Interviewer: The target is a glutathione S-transferase-like protein from Sphingomonadaceae: MIEAFRPVLYLKSTCPHCLKLRIFLLEAGLLERFDQRIFTQGDDAEAAIRADLAAHFDKVTFPAVQYEPGRFMKDSDAIIAHYAAVAGVDVEGLPIFAAYAQGVLPKYMETRRELTALKQDA

The starting nanobody, numbered sequentially, is: QVQLQESGGGLVQAGDSLRLSCAASGRTSSIYTVGWFRQAPGKEREFVAGINLQFDVTHYADFVKGRFTISRDNVKNTVYLQMNSLKPEDTAVYYCAANLSMIIIRPGVPVDYWGQGTQVTVSS

Designer: None of these binders has been made or tested, so every structure and outcome is a prediction.

Interviewer: The first variant combines S29Y, D56K and I104P in the nanobody. What do the original residues do?

Designer: S29 grazes the target's first three residues, D56 forms a salt bridge with its R33, and I104 rests against its V86, sharing a backbone hydrogen bond. The variant ranks far lower, with no reliable placement. Lysine could repel R33, and proline lacks a backbone NH to donate, but neither mutation is isolated.

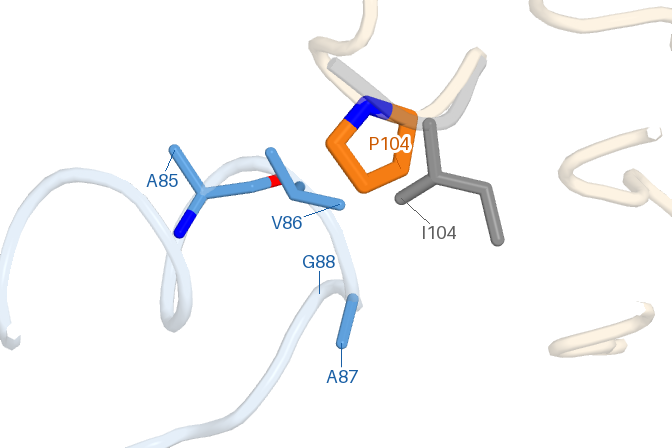
I104P, laid onto the earlier pose near target A85 to G88, with the old side chain gray, the new one orange and target residues blue, as throughout. The close-ups each come from a single predicted structure, whose polar contacts are dashed; only those that persist from model to model count as bonds in the text.

Interviewer: What about V57F, in CDR2, where valine touches the target's A87?

Designer: The modelled interaction gets stronger, making this the template. Phenylalanine keeps A87 and also reaches the target's R33, probably covering surface that valine is too small to span. Nearby contacts shift too: binder Q54 now meets target E68 and pairs backbone to backbone with target F5.

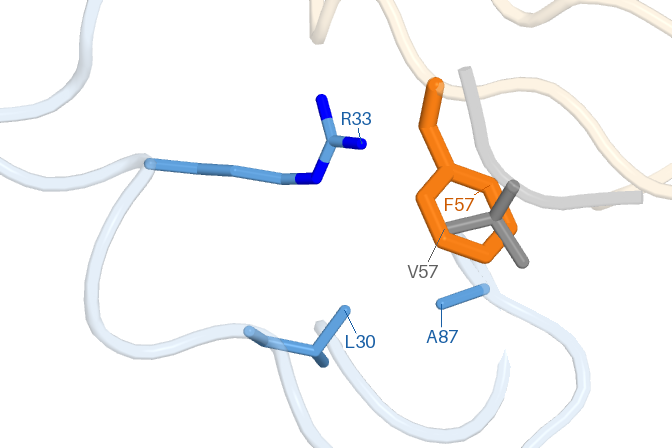
V57F with target L30, R33 and A87.

Interviewer: In CDR1, I31 lies against the target's M1 and bonds through its backbone to I2. How does I31D fare?

Designer: It comes out far behind in the prediction, without a dependable binding mode. A charged carboxylate is probably a poor neighbour for those greasy residues.

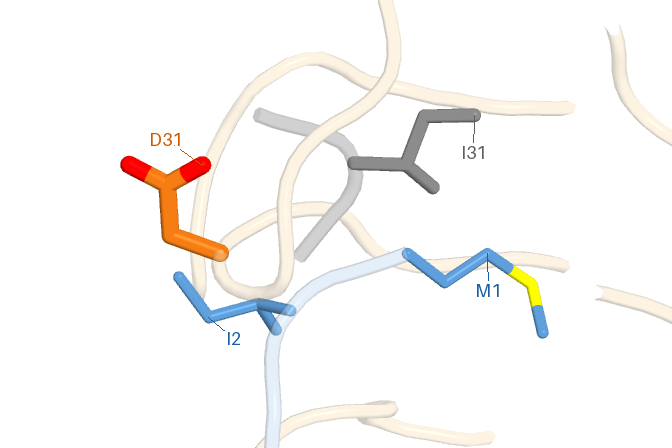
I31D, laid onto the earlier pose beside target M1 and I2.

Interviewer: And Y32S? That tyrosine presses against target I2 and E68, and hydrogen-bonds to E68.

Designer: It is predicted to diminish binding sharply. Serine only brushes I2 and loses E68, while binder Q54 loses its backbone pairing with target F5. A hydroxyl apparently needs the ring to carry it far enough.

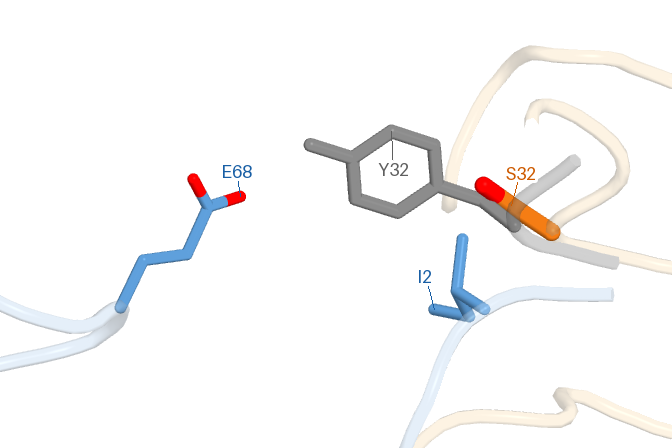
Y32S with target I2 and E68.

Interviewer: Take I31T, Y32R and R106S together. The first two replace those same CDR1 contacts, and R106, in CDR3, just skims target G88.

Designer: That variant is far inferior by the score. Arginine forms a salt bridge with target E68 but loses I2, and neither T31 nor S106 holds a lasting contact. The charge pair seemingly cannot repay the lost packing, though the mutations' effects can't be separated.

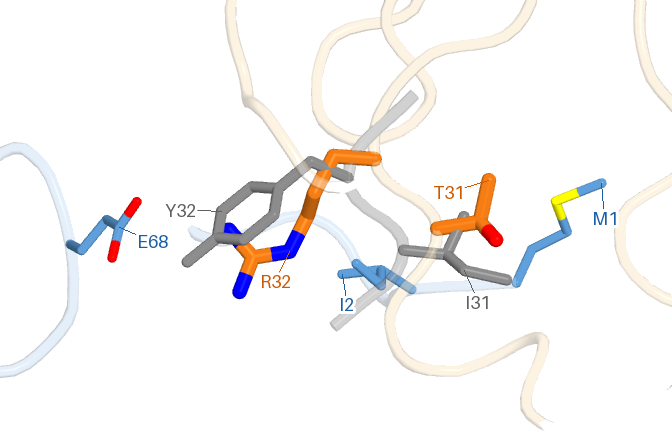
Y32R and I31T with target M1, I2 and E68.

Interviewer: What happens with S29M, Q54L and R106K?

Designer: S29 and R106 make only glancing contacts, while Q54 sits against target I2 and E68 and pairs with F5. The combination ranks higher and becomes the template. M29 settles against target M1, L54 retains glutamine's contacts, and K106 has no consistent partner. Extra hydrophobic burial is a plausible reason, but no single mutation can take the credit.

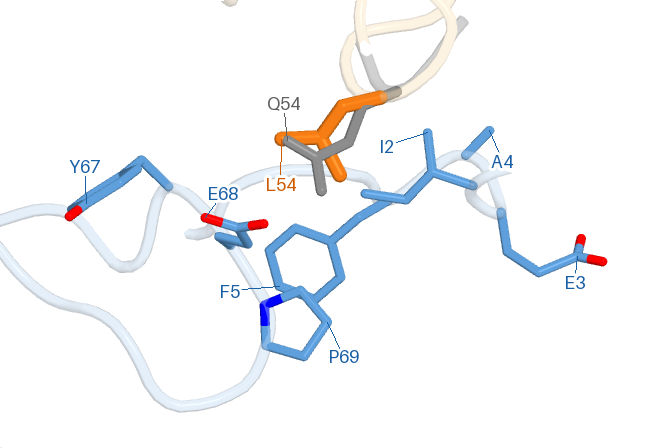
Q54L with target I2 to F5 and Y67 to P69.

Interviewer: Y32 still bridges the target's I2 and E68. What does Y32Q do?

Designer: The modelled interaction gets much weaker, and the pose is uncertain. Glutamine can donate a hydrogen bond, but presumably cannot replace the ring's broad, rigid surface.

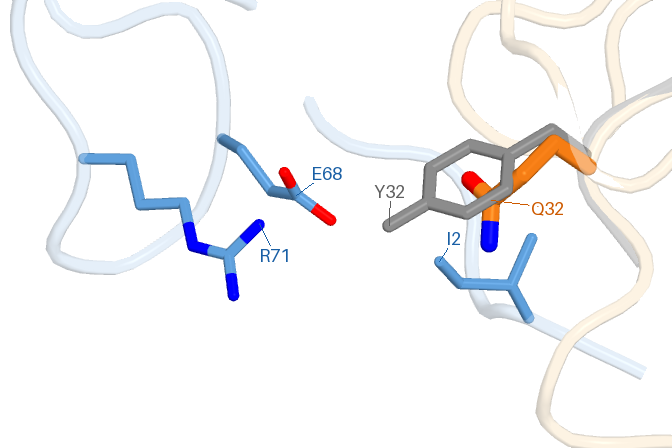
Y32Q, laid onto the earlier pose near target I2, E68 and R71.

Interviewer: How about L54P, given leucine's contacts with target I2 and E68 and its backbone bond to F5?

Designer: It ranks far below the template. Proline keeps only I2, and neighbouring binder F55 loses target L30 and F34. Its ring removes the backbone NH and constrains the loop, which likely disturbs both positions.

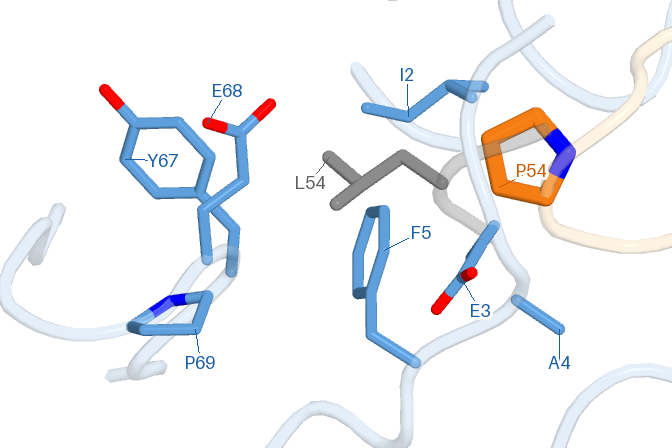
L54P with target I2 to F5 and Y67 to P69.

Interviewer: Y32H puts a different ring at the position touching target I2 and E68. What is the result?

Designer: The prediction puts it far behind, with no trustworthy placement. Histidine is shorter and more polar, so it may be unable to cover I2 and reach E68 at once.

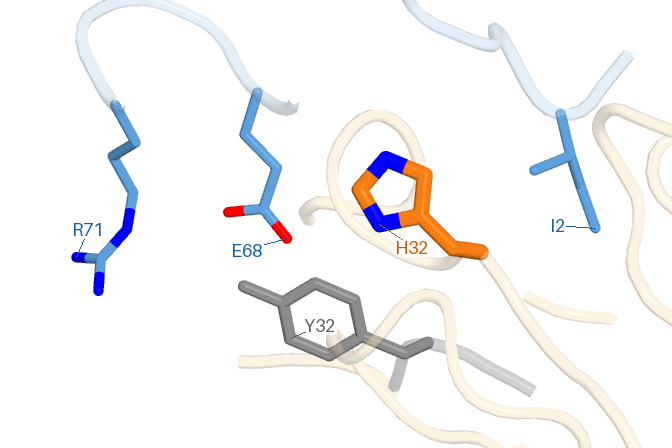
Y32H with target I2, E68 and R71.

Interviewer: In CDR3, M102 leans on the target's Y67. And M102I?

Designer: By the score it is greatly inferior, and no convincing complex emerges. Both residues are hydrophobic, so methionine's length and flexibility probably matter here.

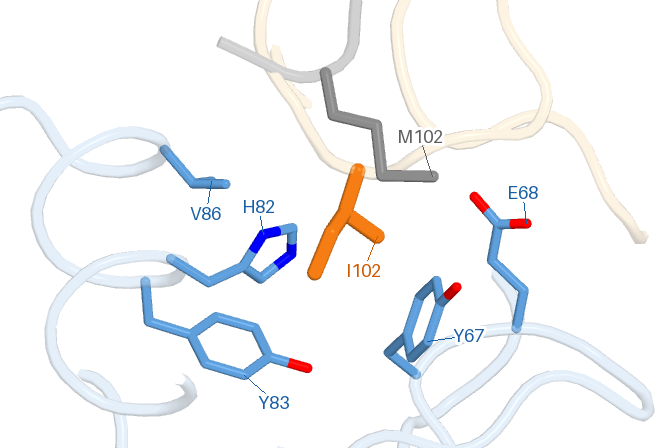
M102I with target Y67, E68, H82, Y83 and V86.

Interviewer: What do T28N, N52H and F55W replace?

Designer: T28 lightly touches target M1 and I2, and N52 grazes V86. F55 nestles among the target's P7, L30, R33, F34, Y83 and V86. The trio is predicted to diminish binding greatly. Yet W55 retains those neighbours and adds a backbone hydrogen bond to R33, H52 rests on V86, and only N28 drifts free. The contacts don't explain so large a drop; crowding is one possibility.

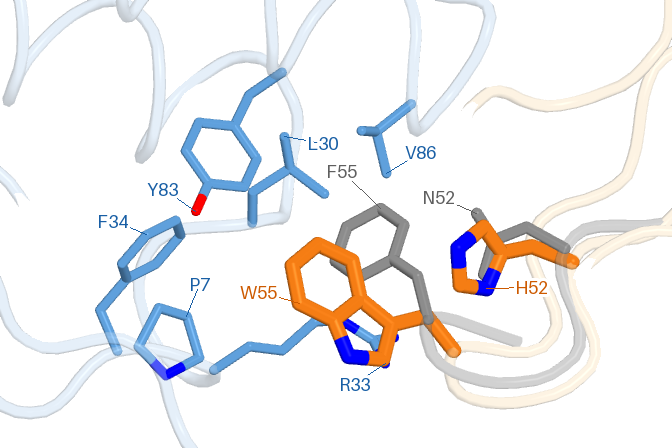
F55W and N52H, with the old binder laid onto the new pose, among target P7, L30, R33, F34, Y83 and V86.

Interviewer: Back at the leucine that meets target I2, E68 and F5, how does L54V do?

Designer: Its modelled interaction is far weaker. Valine keeps the backbone bond and touches F5, but loses I2 and E68, and binder F55 slips off target L30. Side-chain reach seems to matter alongside the backbone pairing.

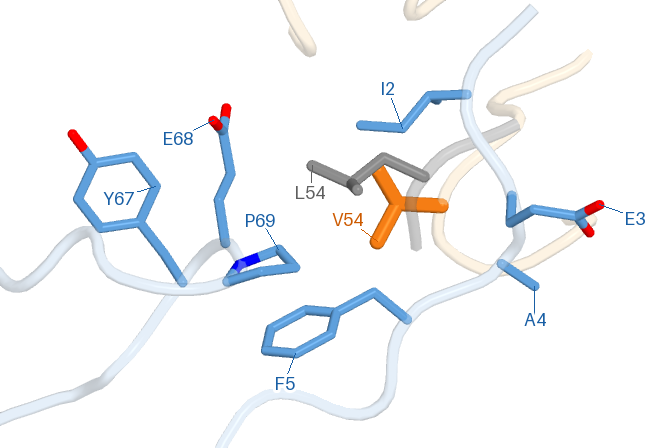
L54V with target I2 to F5 and Y67 to P69.

Interviewer: Consider T28W, L54N and D56E.

Designer: T28 is peripheral and L54 has the contacts just described. In this template, D56 touches target A4 and hydrogen-bonds through its backbone to R33. The variant comes out far behind in the prediction, its placement unresolved. Asparagine may be too short and polar at 54, but either other mutation could be responsible.

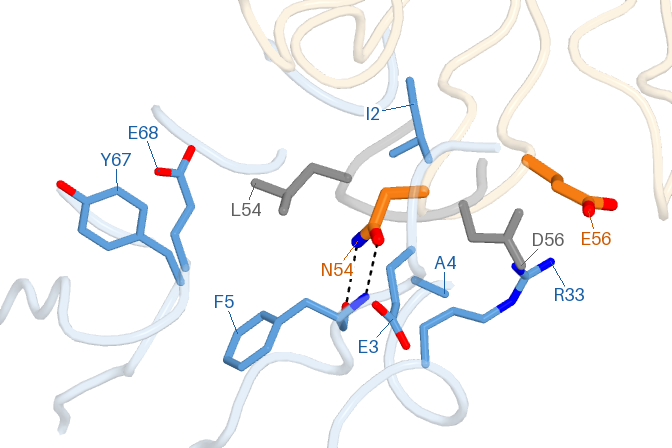
L54N and D56E with target I2 to F5, R33, Y67 and E68.

Interviewer: L53, in CDR2, sits against the target's M1. What comes of L53N?

Designer: A much lower rank, and no reliable docking. An amide probably makes a poor partner for methionine's nonpolar side chain.

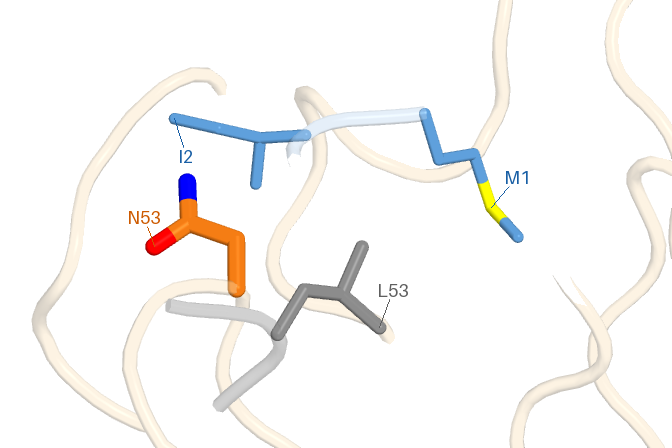
L53N, laid onto the earlier pose beside target M1 and I2.

Interviewer: And D56Y, replacing the aspartate next to target A4 and R33?

Designer: The modelled interaction weakens greatly, leaving the pose in doubt. Tyrosine may be too bulky there, or aspartate may help shape the loop.

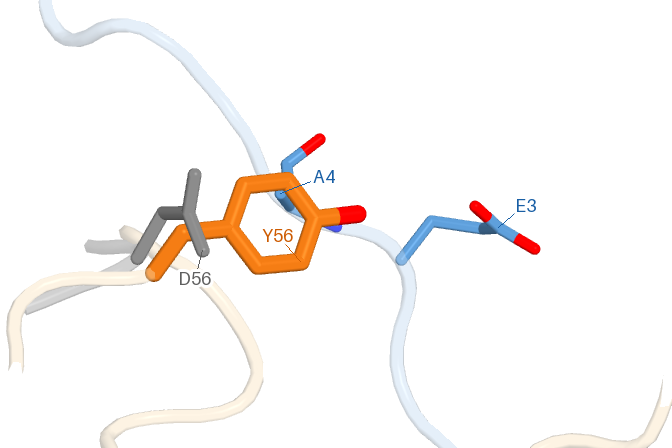
D56Y, laid onto the earlier pose near target E3 and A4.

Interviewer: What about Y32N, L54M and F57G together?

Designer: Y32 and L54 both contact target I2 and E68, and F57 now spans its L30, R33 and A87. This variant is far inferior by the score, with no settled binding mode. Losing two aromatic rings probably removes much of the packing, and methionine's own effect remains unknown.

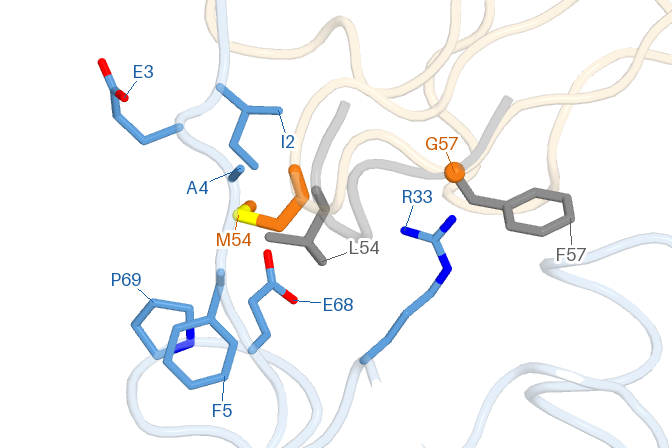
L54M and F57G, laid onto the earlier pose near target I2 to F5, R33, E68 and P69.

Interviewer: L53I swaps the leucine against target M1 for its isomer. How does that go?

Designer: It is predicted to diminish binding severely, and the nanobody finds no dependable position. Since asparagine also fares badly, the site seems to need both leucine's greasiness and its shape.

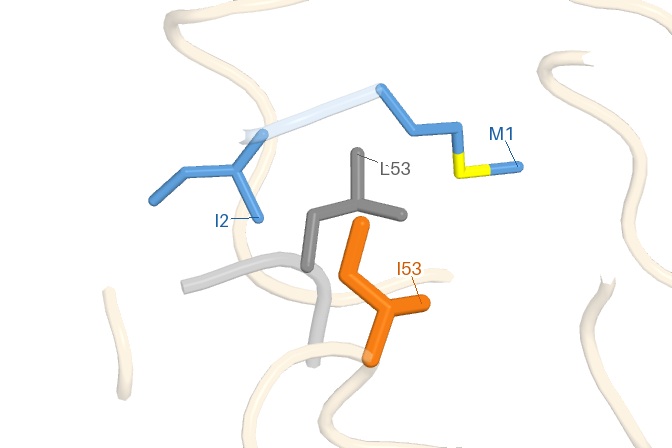
L53I with target M1 and I2.

Interviewer: And G108N, at a CDR3 glycine with no lasting target contact?

Designer: It comes out ahead in the prediction and becomes the template. Asparagine makes no lasting contact either, so the interface doesn't explain the gain. It might steady the loop.

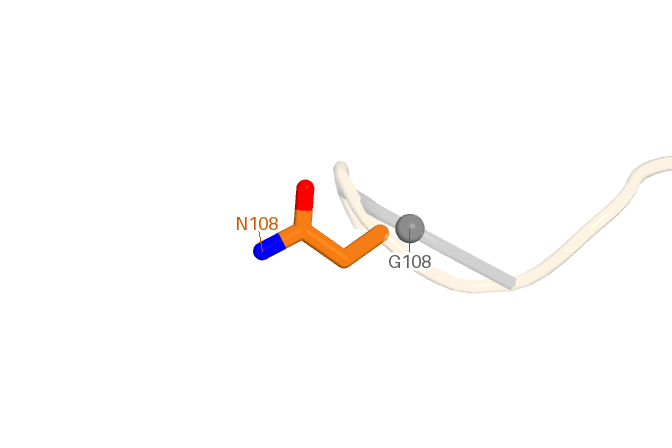
G108N, with no target residue close enough to be drawn.

Interviewer: Which design is best overall?

Designer: That one, carrying S29M, Q54L, V57F, R106K and G108N. It ranks far higher than the start and has a confidently predicted interface.

Its sequence is: QVQLQESGGGLVQAGDSLRLSCAASGRTMSIYTVGWFRQAPGKEREFVAGINLLFDFTHYADFVKGRFTISRDNVKNTVYLQMNSLKPEDTAVYYCAANLSMIIIKPNVPVDYWGQGTQVTVSS

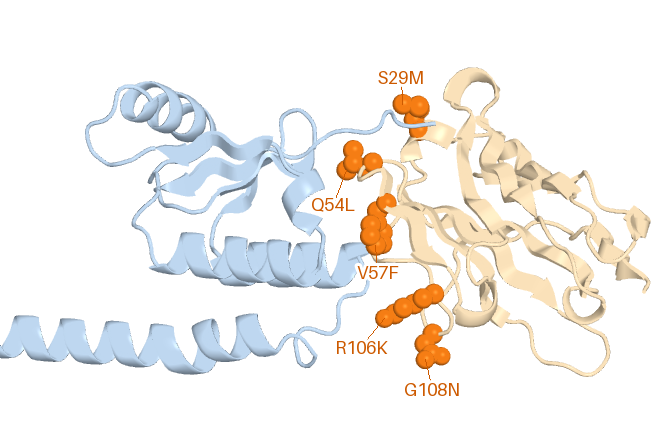
The whole final complex, with the target pale blue, the binder pale orange and side chains that differ from the start as orange spheres.

Interviewer: So what does this target want from a binder?

Designer: The predictions favor well-fitted hydrophobic side chains on two patches. Around the target's M1, I2 and E68, they favor tyrosine at binder position 32 and leucine at 53. Position 54 needs enough reach and a backbone free to pair with target F5, as leucine or glutamine provides. Binder M29 and V79 add cover for M1, while framework R72, N74 and N77 hydrogen-bond to the backbone of the target's first two residues.

On the second patch, binder F55 sits among target P7, L30, R33, F34, Y83 and V86, and phenylalanine is favored over valine at 57, against R33 and A87. Between the patches, the predictions favor keeping binder D56 and M102, while I104 holds the target's A85 to G88 stretch.

They disfavor aspartate at 31, smaller or more polar residues at 32, proline at 54 and tyrosine at 56. Even hydrophobic swaps need caution: side chains that branch next to the backbone rank far lower at 53, 54 and 102.